Supplementary Note: Computed effects of mutations in a nanobody against a helicase-associated domain-containing protein from *Sinomonas*

The target is a helicase-associated domain-containing protein from *Sinomonas*; the sequence shown may be one domain of it. The binder is a nanobody of 120 residues, numbered sequentially along the chain rather than by an antibody scheme. Structures and effects alike are computed by prediction, not measured, and whether any of these designs binds is unknown.

Target sequence: MDEVMRQRMAREITGLPEPKQPEDQFARILHALADFHERHDRVPEWNAEEASESWLGAWLEAQRAAERSGTLPESRSRMIEEILGAHWA

Starting design: EVQLVESGGGLVQPGGSLRLSCAASGFTSGLSAAAWFRQAPGKEREFVAESLRNEESYYGASVVGRFTMSRDDSKNTVYLQMNSLRAEDTAVYYCAAISIDDDGYFEAYWGQGTLVTVSS

Predicted structure:
């Protein structure tokens, strides 16, 4: 199981030859956001009943707050924009 | 099984400081992010701070410049240093984290919360 899981994760996370850093972790959260958005046709709500939706919604609000305050790295802003569109903040 | 336990809350006067701790246990190596949230009486839960591993922290607009988040990976502990506290900072503070699971991709884990009261 561990070996198979590691190979699956490598394929899903990286199409690149080098190992990933914190950007891979950010991309995994973005994938969860994109999946939620596709399934529900809305963004997750941070005060939702379900813990995973609540966390994801709060995470998104954190990205919005960082973008509005000018502290969100441009590369991360562009990744979110690719998923949610130009007016995501 | 991951468990997060917050501590360090209490009663403090306006302008004072507190340091919250969140000790994590039961995780393997999948703790990708940690965050602090708070819920004030009669209000909805609010984002406070977030730290991705090996990254600078992000803060909510109401706390930026006053709160500092840090991590001690050797102790599996995250901290929230709260300075220049105001009455509006009164809330139950929760730490939150994500972990990667088999086919679930990620799961969120919550602490039980620690109460911070800012009152004169």
């Amino acid at each position: 199981m561990d070996e198979v899981m590691r190979q699956r994760m490598a394929r899903e996370i990286t199409g690149l030859p080098e190992p990933k850093q914190p950007e891979d972790q950010f991309a995994r959260i973005l994938h969860a956001l994109a999946d939620f958005h596709e399934r529900h046709d809305r963004v997750p709500e941070w005060n939702a009943e379900e813990a995973s939706e609540s966390w994801l919604g709060a995470w998104l609000e954190a990205q919005r707050a960082a973008e509005r305050s000018g502290t969100l790295p441009e590369s991360r802003s562009r990744m979110i924009e690719e998923i949610l569109g130009a007016h995501w903040a | 099984e991951v468990q997060l336990v917050e501590s360090g809350g209490g009663l403090v006067q306006p302008g004072g400081s507190l340091r919250l701790s969140c000790a994590a246990s039961g995780f393997t190596s999948g703790l990708s992010a940690a965050a602090w949230f708070r819920q004030a009486p009669g209000k909805e839960r609010e984002f406070v701070a977030e730290s991705l591993r090996n990254e600078e922290s992000y803060y909510g607009a109401s706390v930026v410049g006053r709160f500092t988040m840090s991590r001690d990976d050797s102790k599996n502990t995250v901290y929230l240093q709260m300075n220049s506290l105001r009455a509006e900072d009164t809330a139950v503070y929760y730490c939150a984290a994500i972990s990667i699971d088999d086919d679930g991709y990620f799961e969120a884990y919550w602490g039980q919360g620690t109460l911070v009261t800012v009152s004169s």

In its modelled pose, the starting design lies against a mostly helical face of the target centred on W55. A33 in CDR1 and I98 and A108 in CDR3 pack on that tryptophan. In CDR2, E50 packs on target W59, L52 on I29 and Y58 on A66, while E55 forms a salt bridge with R76. In CDR3, I100 packs on R28 and F106 on A32 and L56. The framework also takes part: F37 packs on A58, F47 on A62, R45 on W46 with a hydrogen bond to S54, and W110 on A51 and S54. Each variant below is compared with the parent sequence, the best design at that point.

1. As we read it, L52T (CDR2) with A108G (CDR3) is a predicted gain for binding, and the pair enters the parent sequence. L52 packs on target I29; T52 keeps that contact and adds W55. A108 packs on S52 and W55, whereas G108 only grazes A51 and S52. The pose shifts, and the backbone of A34 gains a hydrogen bond to W55. Smaller side chains may let the loops settle closer to W55, though the two mutations are not separated.

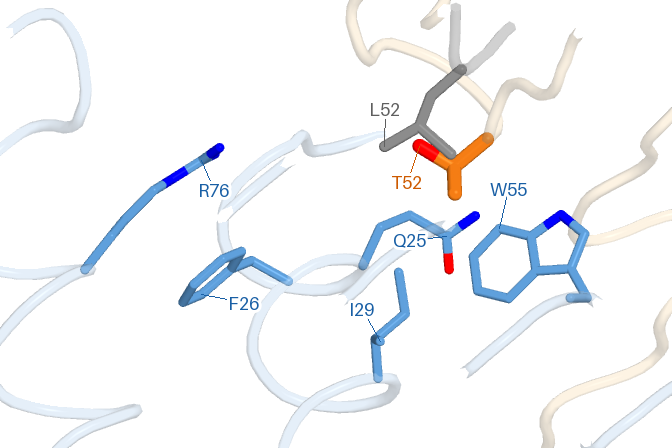
Close-up of L52T, with the old side chain in gray, the new one in orange and target residues including I29, W55 and R76 in blue. Throughout, dashed lines are the polar contacts of just the one model drawn; some don't hold up in repeat predictions, and the text doesn't count them.

2. Outcome of G30K (CDR1) with Y58F (CDR2): predicted to leave the complex with the target unchanged, so the parent sequence stays. Position 30 has no steady target contact before or after. Y58 packs on target A62 and hydrogen-bonds to Q63; F58 keeps the packing and loses the hydrogen bond. The aromatic ring probably matters more here than its hydroxyl.

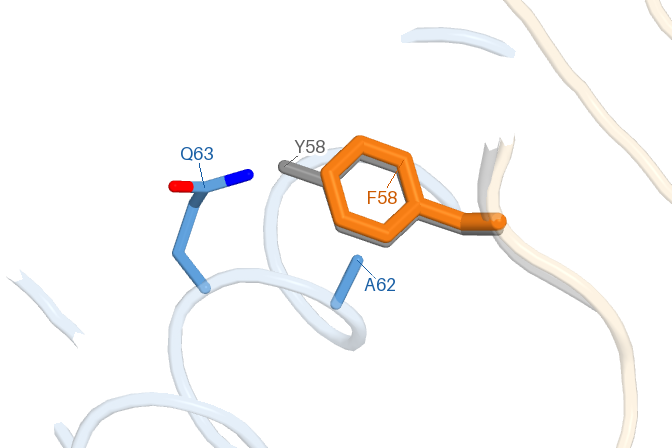
Close-up of Y58F with target residues A62 and Q63.

3. We turn to E55Q (CDR2) with I98E (CDR3). Together they are predicted to hurt binding to the target severely, and the parent sequence stays. In the parent, E55 forms a salt bridge with target R76, and I98 packs on S52 and W55. The variant yields no pose reliable enough to read new contacts from. Glutamine cannot supply the charge that pairs with R76, and glutamate puts a charge where an apolar side chain met W55; either change could contribute.

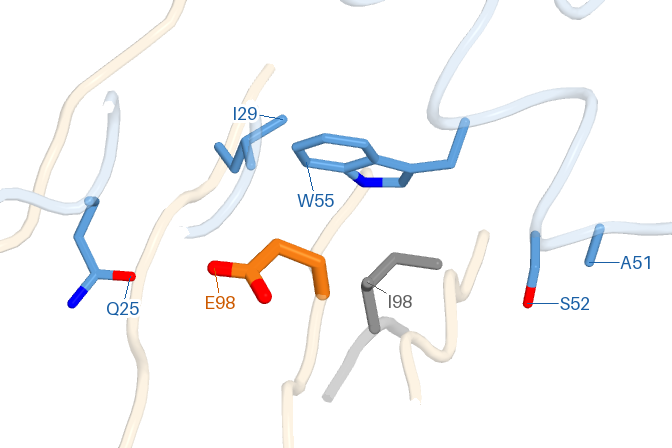
Close-up of I98E with target residues including I29, S52 and W55.

4. In our reading, E50T with R53E, both in CDR2, is a non-event for predicted binding, and the parent sequence stays. E50 packs on target W55, A58 and W59, with hydrogen bonds to W55 and to the backbone of W59; T50 keeps only the hydrogen bond to W55. R53 merely brushes Q25, whereas E53 packs on K20 and Q25, hydrogen-bonds to Q25 and forms a salt bridge with K20. The salt bridge between E55 and R76 disappears. New contacts at 53 may offset the losses.

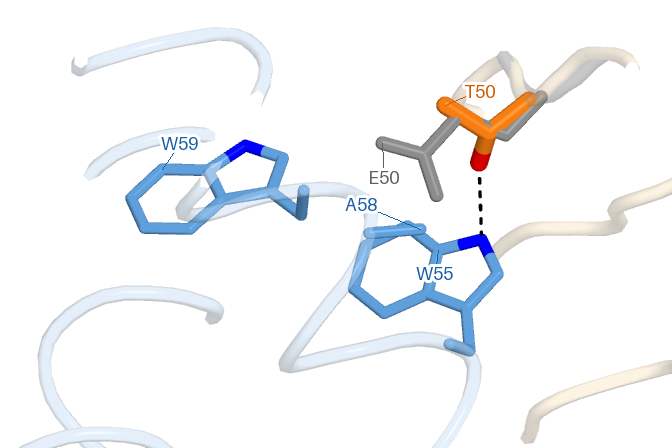
Close-up of E50T with target residues W55, A58 and W59.

5. Outcome of Y105Q with Y109E, both in CDR3: predicted to destabilize the complex with the target, so the parent sequence stays. Position 105 has no steady contact in either model, and position 109 only touches target A51 lightly in both. The pose nevertheless shifts: T52 gains packing on Q25 and Y58 on A66, while A34 loses its backbone hydrogen bond to W55 and E50 loses its contacts with W59. Contacts at the mutated positions do not explain the shift.

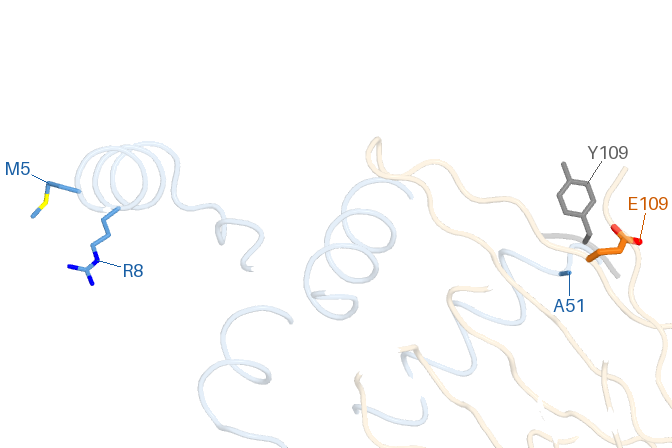
Close-up of Y109E with target residues M5, R8 and A51.

6. Next come I98N and Y105M, both in CDR3. They are predicted to hurt binding to the target, and the parent sequence stays. I98 packs on target S52 and W55; N98 retains only W55. Position 105 again has no steady contact. The pose shifts, with framework residues E44 and R45 gaining packing on W46 and F47 on A62, while A34 loses its backbone hydrogen bond to W55 and R45 its hydrogen bond to the backbone of A48. A polar amide is probably a poor replacement for isoleucine beside W55.

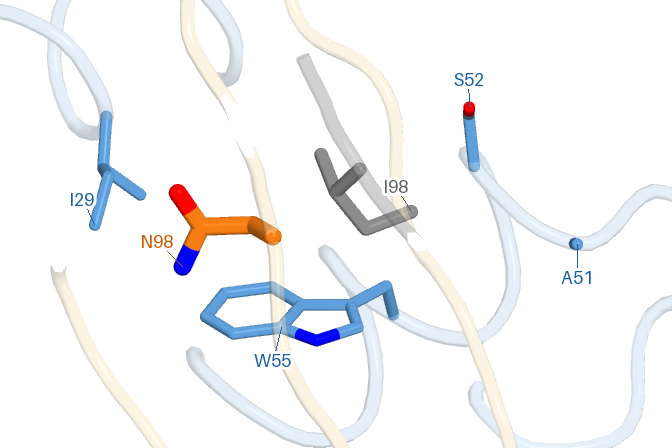
Close-up of I98N with target residues I29, A51, S52 and W55.

7. On our reading, T52R (CDR2) with G108E (CDR3) is a large predicted loss for binding, and the parent sequence stays. T52 packs on target I29 and W55, and G108 lightly touches A51 and S52. No trustworthy pose emerges for the variant, so its contacts cannot be compared. Both mutations put a large, charged side chain where a small one sat close to the target, a plausible source of crowding.

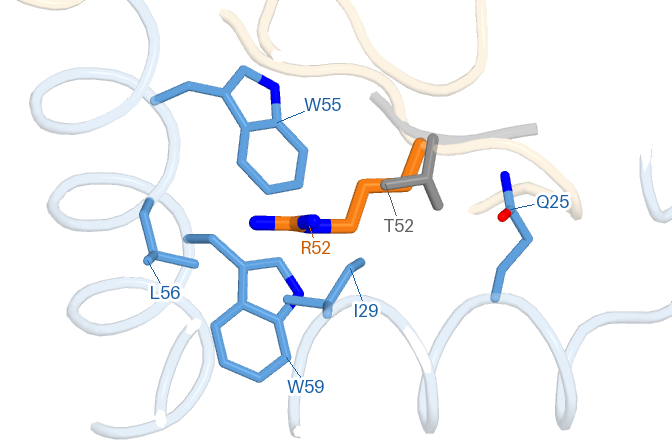
Close-up of T52R, the variant laid onto the parent's pose, with target residues including I29, W55 and W59.

8. Outcome of S29L (CDR1) with Y58L (CDR2): predicted to destabilize the complex with the target, so the parent sequence stays. Position 29 has no steady contact before or after. Y58 packs on target A62 and hydrogen-bonds to Q63; L58 packs on L72 instead, in a shifted pose. R45 and F47 gain packing on W46 and A62, and E50 a hydrogen bond to W59, but A34 and R45 lose hydrogen bonds to W55 and the backbone of A48. The model does not show which mutation drives the shift.

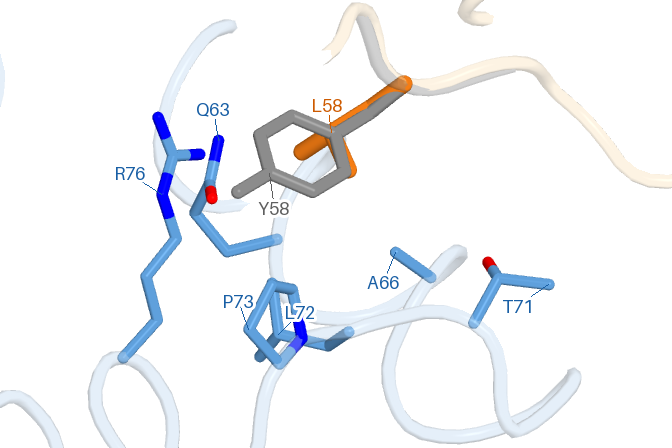
Close-up of Y58L, the old binder laid onto the new pose, with target residues including Q63, A66 and L72.

9. Consider Y58L (CDR2) with G104N (CDR3). The pair is not predicted to change binding to the target, and the parent sequence stays. Here L58 keeps the packing on target A62 and loses only the hydrogen bond to Q63. G104 skims R28, H31 and A32, while N104 packs on H31. R53 now lies near K20, which carries the same charge. Apolar packing on A62 may be enough at position 58, although N104 could be compensating.

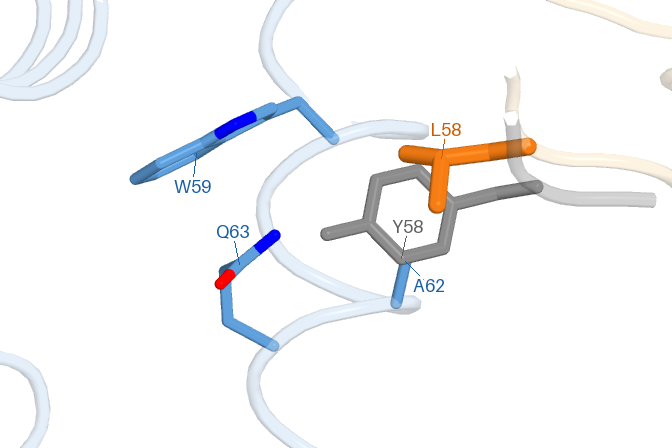
Close-up of Y58L with target residues W59, A62 and Q63.

10. As we see it, L31P (CDR1) with E50D (CDR2) is a predicted loss for binding, and the parent sequence stays. Position 31 has no steady contact in either model. E50 packs on target W55, A58 and W59 and hydrogen-bonds to W55 and the backbone of W59; D50 barely reaches the two tryptophans. E44 gains a hydrogen bond to N47. Aspartate has the same charge but is shorter, which may explain the lost contacts, though proline at 31 could also contribute.

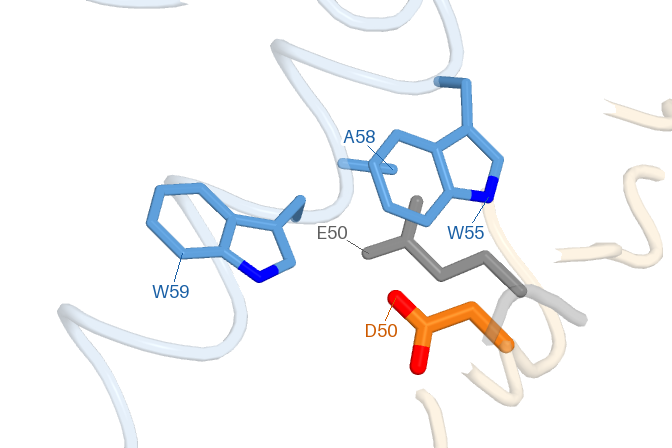
Close-up of E50D with target residues W55, A58 and W59.

11. Outcome of I98T with E107Y, both in CDR3: predicted to destabilize the complex with the target strongly, so the parent sequence stays. I98 packs on target S52 and W55, and E107 touches S52 only lightly. The variant has no dependable pose from which to read contacts. Threonine is smaller and more polar than isoleucine, a likely disadvantage beside W55, but the share due to E107Y is unknown.

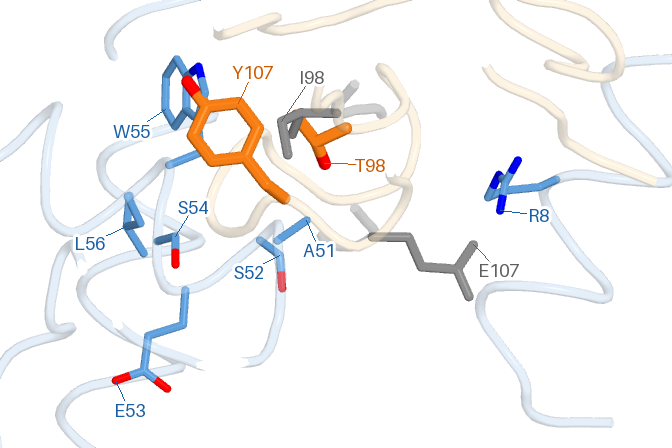
Close-up of E107Y and I98T, the variant laid onto the parent's pose, with target residues including A51, S52 and W55.

12. The next variant carries G26R and L31Q, both in CDR1. It is predicted to hurt binding to the target severely, and the parent sequence stays. Neither original residue has a steady target contact, and the variant's pose is too uncertain to interpret. The contacts therefore do not explain the result.

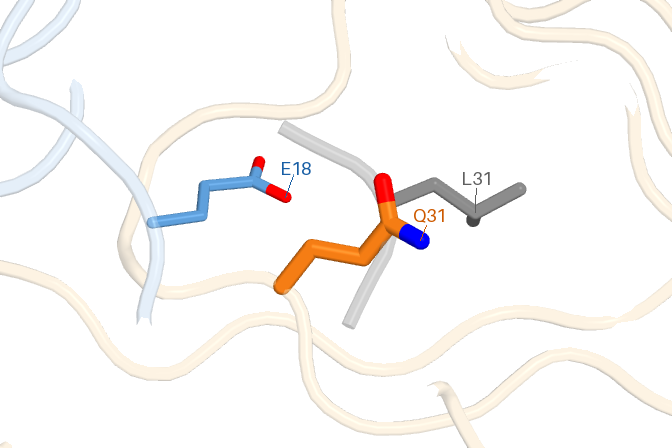
Close-up of L31Q, the variant laid onto the parent's pose, with target residue E18.

13. In our view, D103T with Y109N, both in CDR3, is a large predicted loss for binding, and the parent sequence stays. The backbone of D103 hydrogen-bonds to target H31; T103 has no steady contact. Y109 lightly touches A51, and N109 lightly touches W55. The binder adopts a different pose altogether. Changing D103 may disturb the loop that presents this backbone contact, but Y109N is not excluded as a cause.

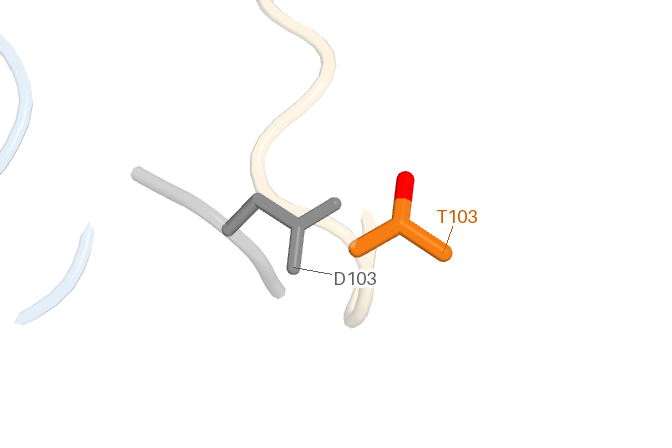
Close-up of D103T, the old binder laid onto the new pose, with no target residue near enough to be drawn.

14. Outcome of R53I (CDR2) with F106Y (CDR3): predicted to stabilize the complex with the target, so both mutations enter the parent sequence. Position 53 just touches target Q25 before and after. F106 packs on A32, S52, W55 and L56; Y106 keeps all but W55 and adds D35. The pose shifts, Y58 gains packing on E61 and A65, and I98 gains L56. Tyrosine keeps the aromatic ring and adds a polar group that may suit the neighbourhood of D35, though R53I is not isolated.

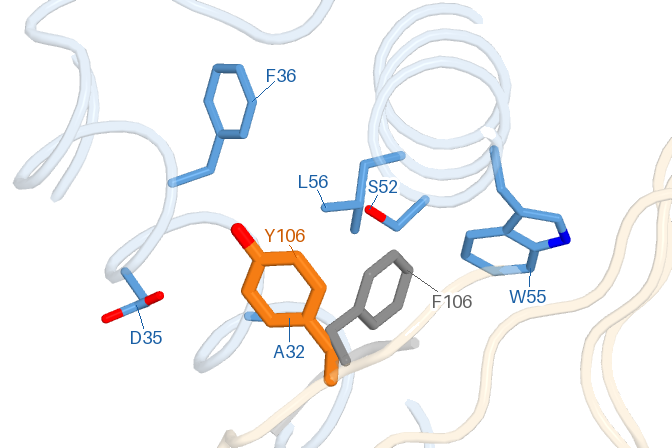
Close-up of F106Y with target residues including A32, D35, S52 and L56.

15. We now take Y58H (CDR2) with G104R (CDR3). Together they are predicted to hurt binding to the target severely, and the parent sequence stays. Y58 packs on target E61, A62 and A65, but H58 only on A62. G104 grazes H31 and A32, while R104 packs on H31. E50 loses its packing on A58 and its hydrogen bond to the backbone of W59. Histidine is smaller and more polar than tyrosine, which may cost packing; arginine's bulk at 104 may also contribute.

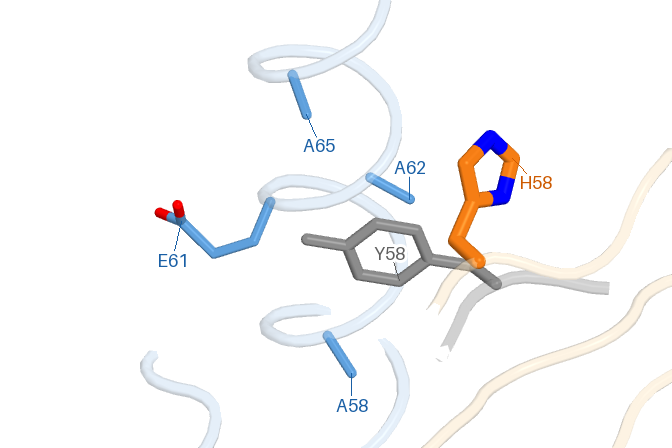
Close-up of Y58H with target residues A58, E61, A62 and A65.

16. To our reading, A35G (CDR1) with N54R (CDR2) is a non-event for predicted binding, and the parent sequence stays. Position 35 touches target W55 only lightly in both models. N54 skims K20 and P22; R54 packs on K20 and Q25, with a backbone hydrogen bond to Q25. E56 replaces E55 as the salt-bridge partner of R76. E44 and Y58 gain hydrogen bonds to N47 and Q63, while F37 loses packing on W46 and Y58 on E61. Gains and losses may roughly cancel.

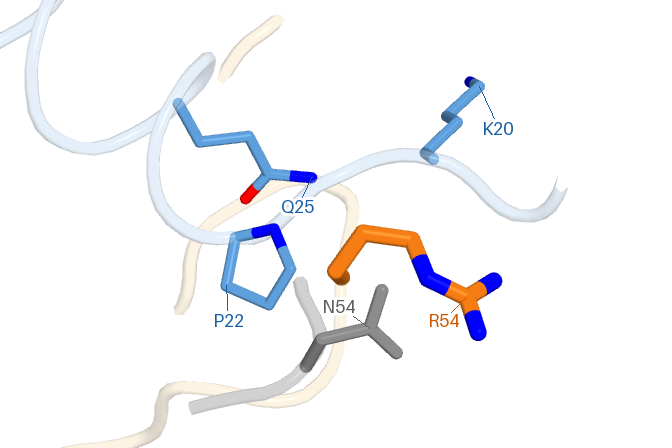
Close-up of N54R with target residues K20, P22 and Q25.

17. Outcome of S32L with A34M, both in CDR1: predicted to stabilize the complex with the target, so both enter the parent sequence. S32 lightly touches target Q25, and L32 has no steady contact; position 34 barely meets W55 in either model. The changes appear nearby: L31 gains packing on R28, and the backbone of A33 gains a hydrogen bond to W55, while I100 loses A32. The larger apolar side chains may act indirectly, by resettling CDR1.

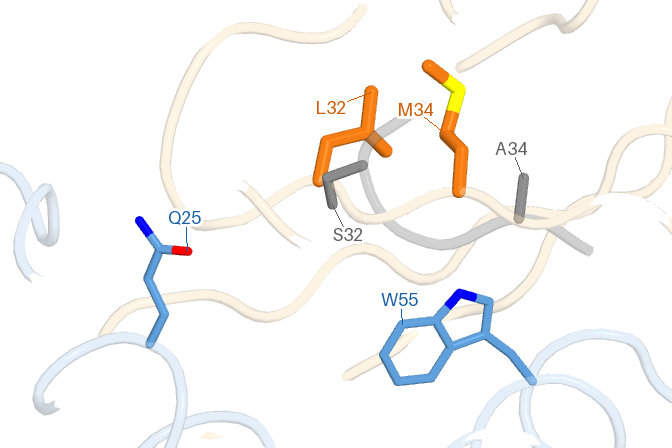
Close-up of A34M and S32L with target residues Q25 and W55.

The overall best design is this last parent sequence, carrying S32L, A34M, L52T, R53I, F106Y and A108G. Its predicted improvement over the starting design is large, and its modelled interface is confident.

Final design: EVQLVESGGGLVQPGGSLRLSCAASGFTSGLLAMAWFRQAPGKEREFVAESTINEESYYGASVVGRFTMSRDDSKNTVYLQMNSLRAEDTAVYYCAAISIDDDGYYEGYWGQGTLVTVSS

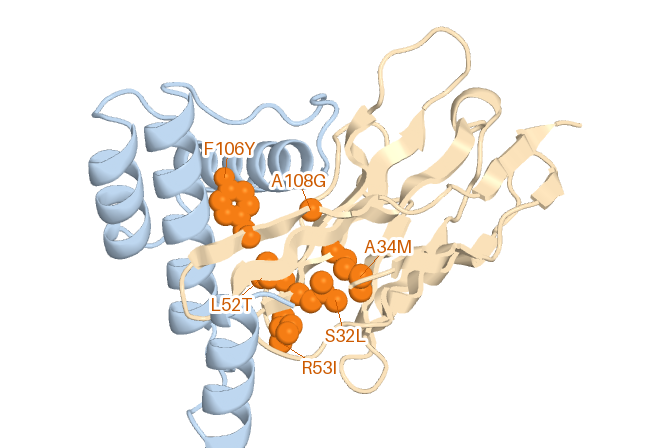
The whole final complex, with the target in pale blue, the binder in pale orange and the side chains that differ from the start as orange spheres.

What this target wants from a binder, as far as the predictions favor, is an apolar surface around W55 with acidic side chains at its edges. I98 is the clearest case: it packs on S52, W55 and L56, and glutamate, asparagine and threonine all fare worse there, though each arrives with a second mutation. Position 106 favors an aromatic side chain, with tyrosine reaching both A32 and D35. Position 58 favors packing on A62: phenylalanine is tolerated, leucine gives mixed results, and histidine fares badly alongside G104R.

At position 50, glutamate has the length and charge to engage W55 and W59. Aspartate does worse alongside L31P, yet threonine holds level alongside R53E, so glutamate is favored rather than proven essential. E55 pairs with R76, and D102 with R28, matching opposite charges; still, one variant loses the R76 bridge without a predicted penalty. Leucine is the safer choice at 31, since proline and glutamine both accompany losses, and D103 is best left alone.

The predictions advise against polar or charged replacements at 98, against large charged side chains at 52 and 108 together, and against arginine at 104 combined with histidine at 58. Small residues suit 52 and 108. Because mutations come in pairs throughout, these preferences are working hypotheses, best tested one mutation at a time.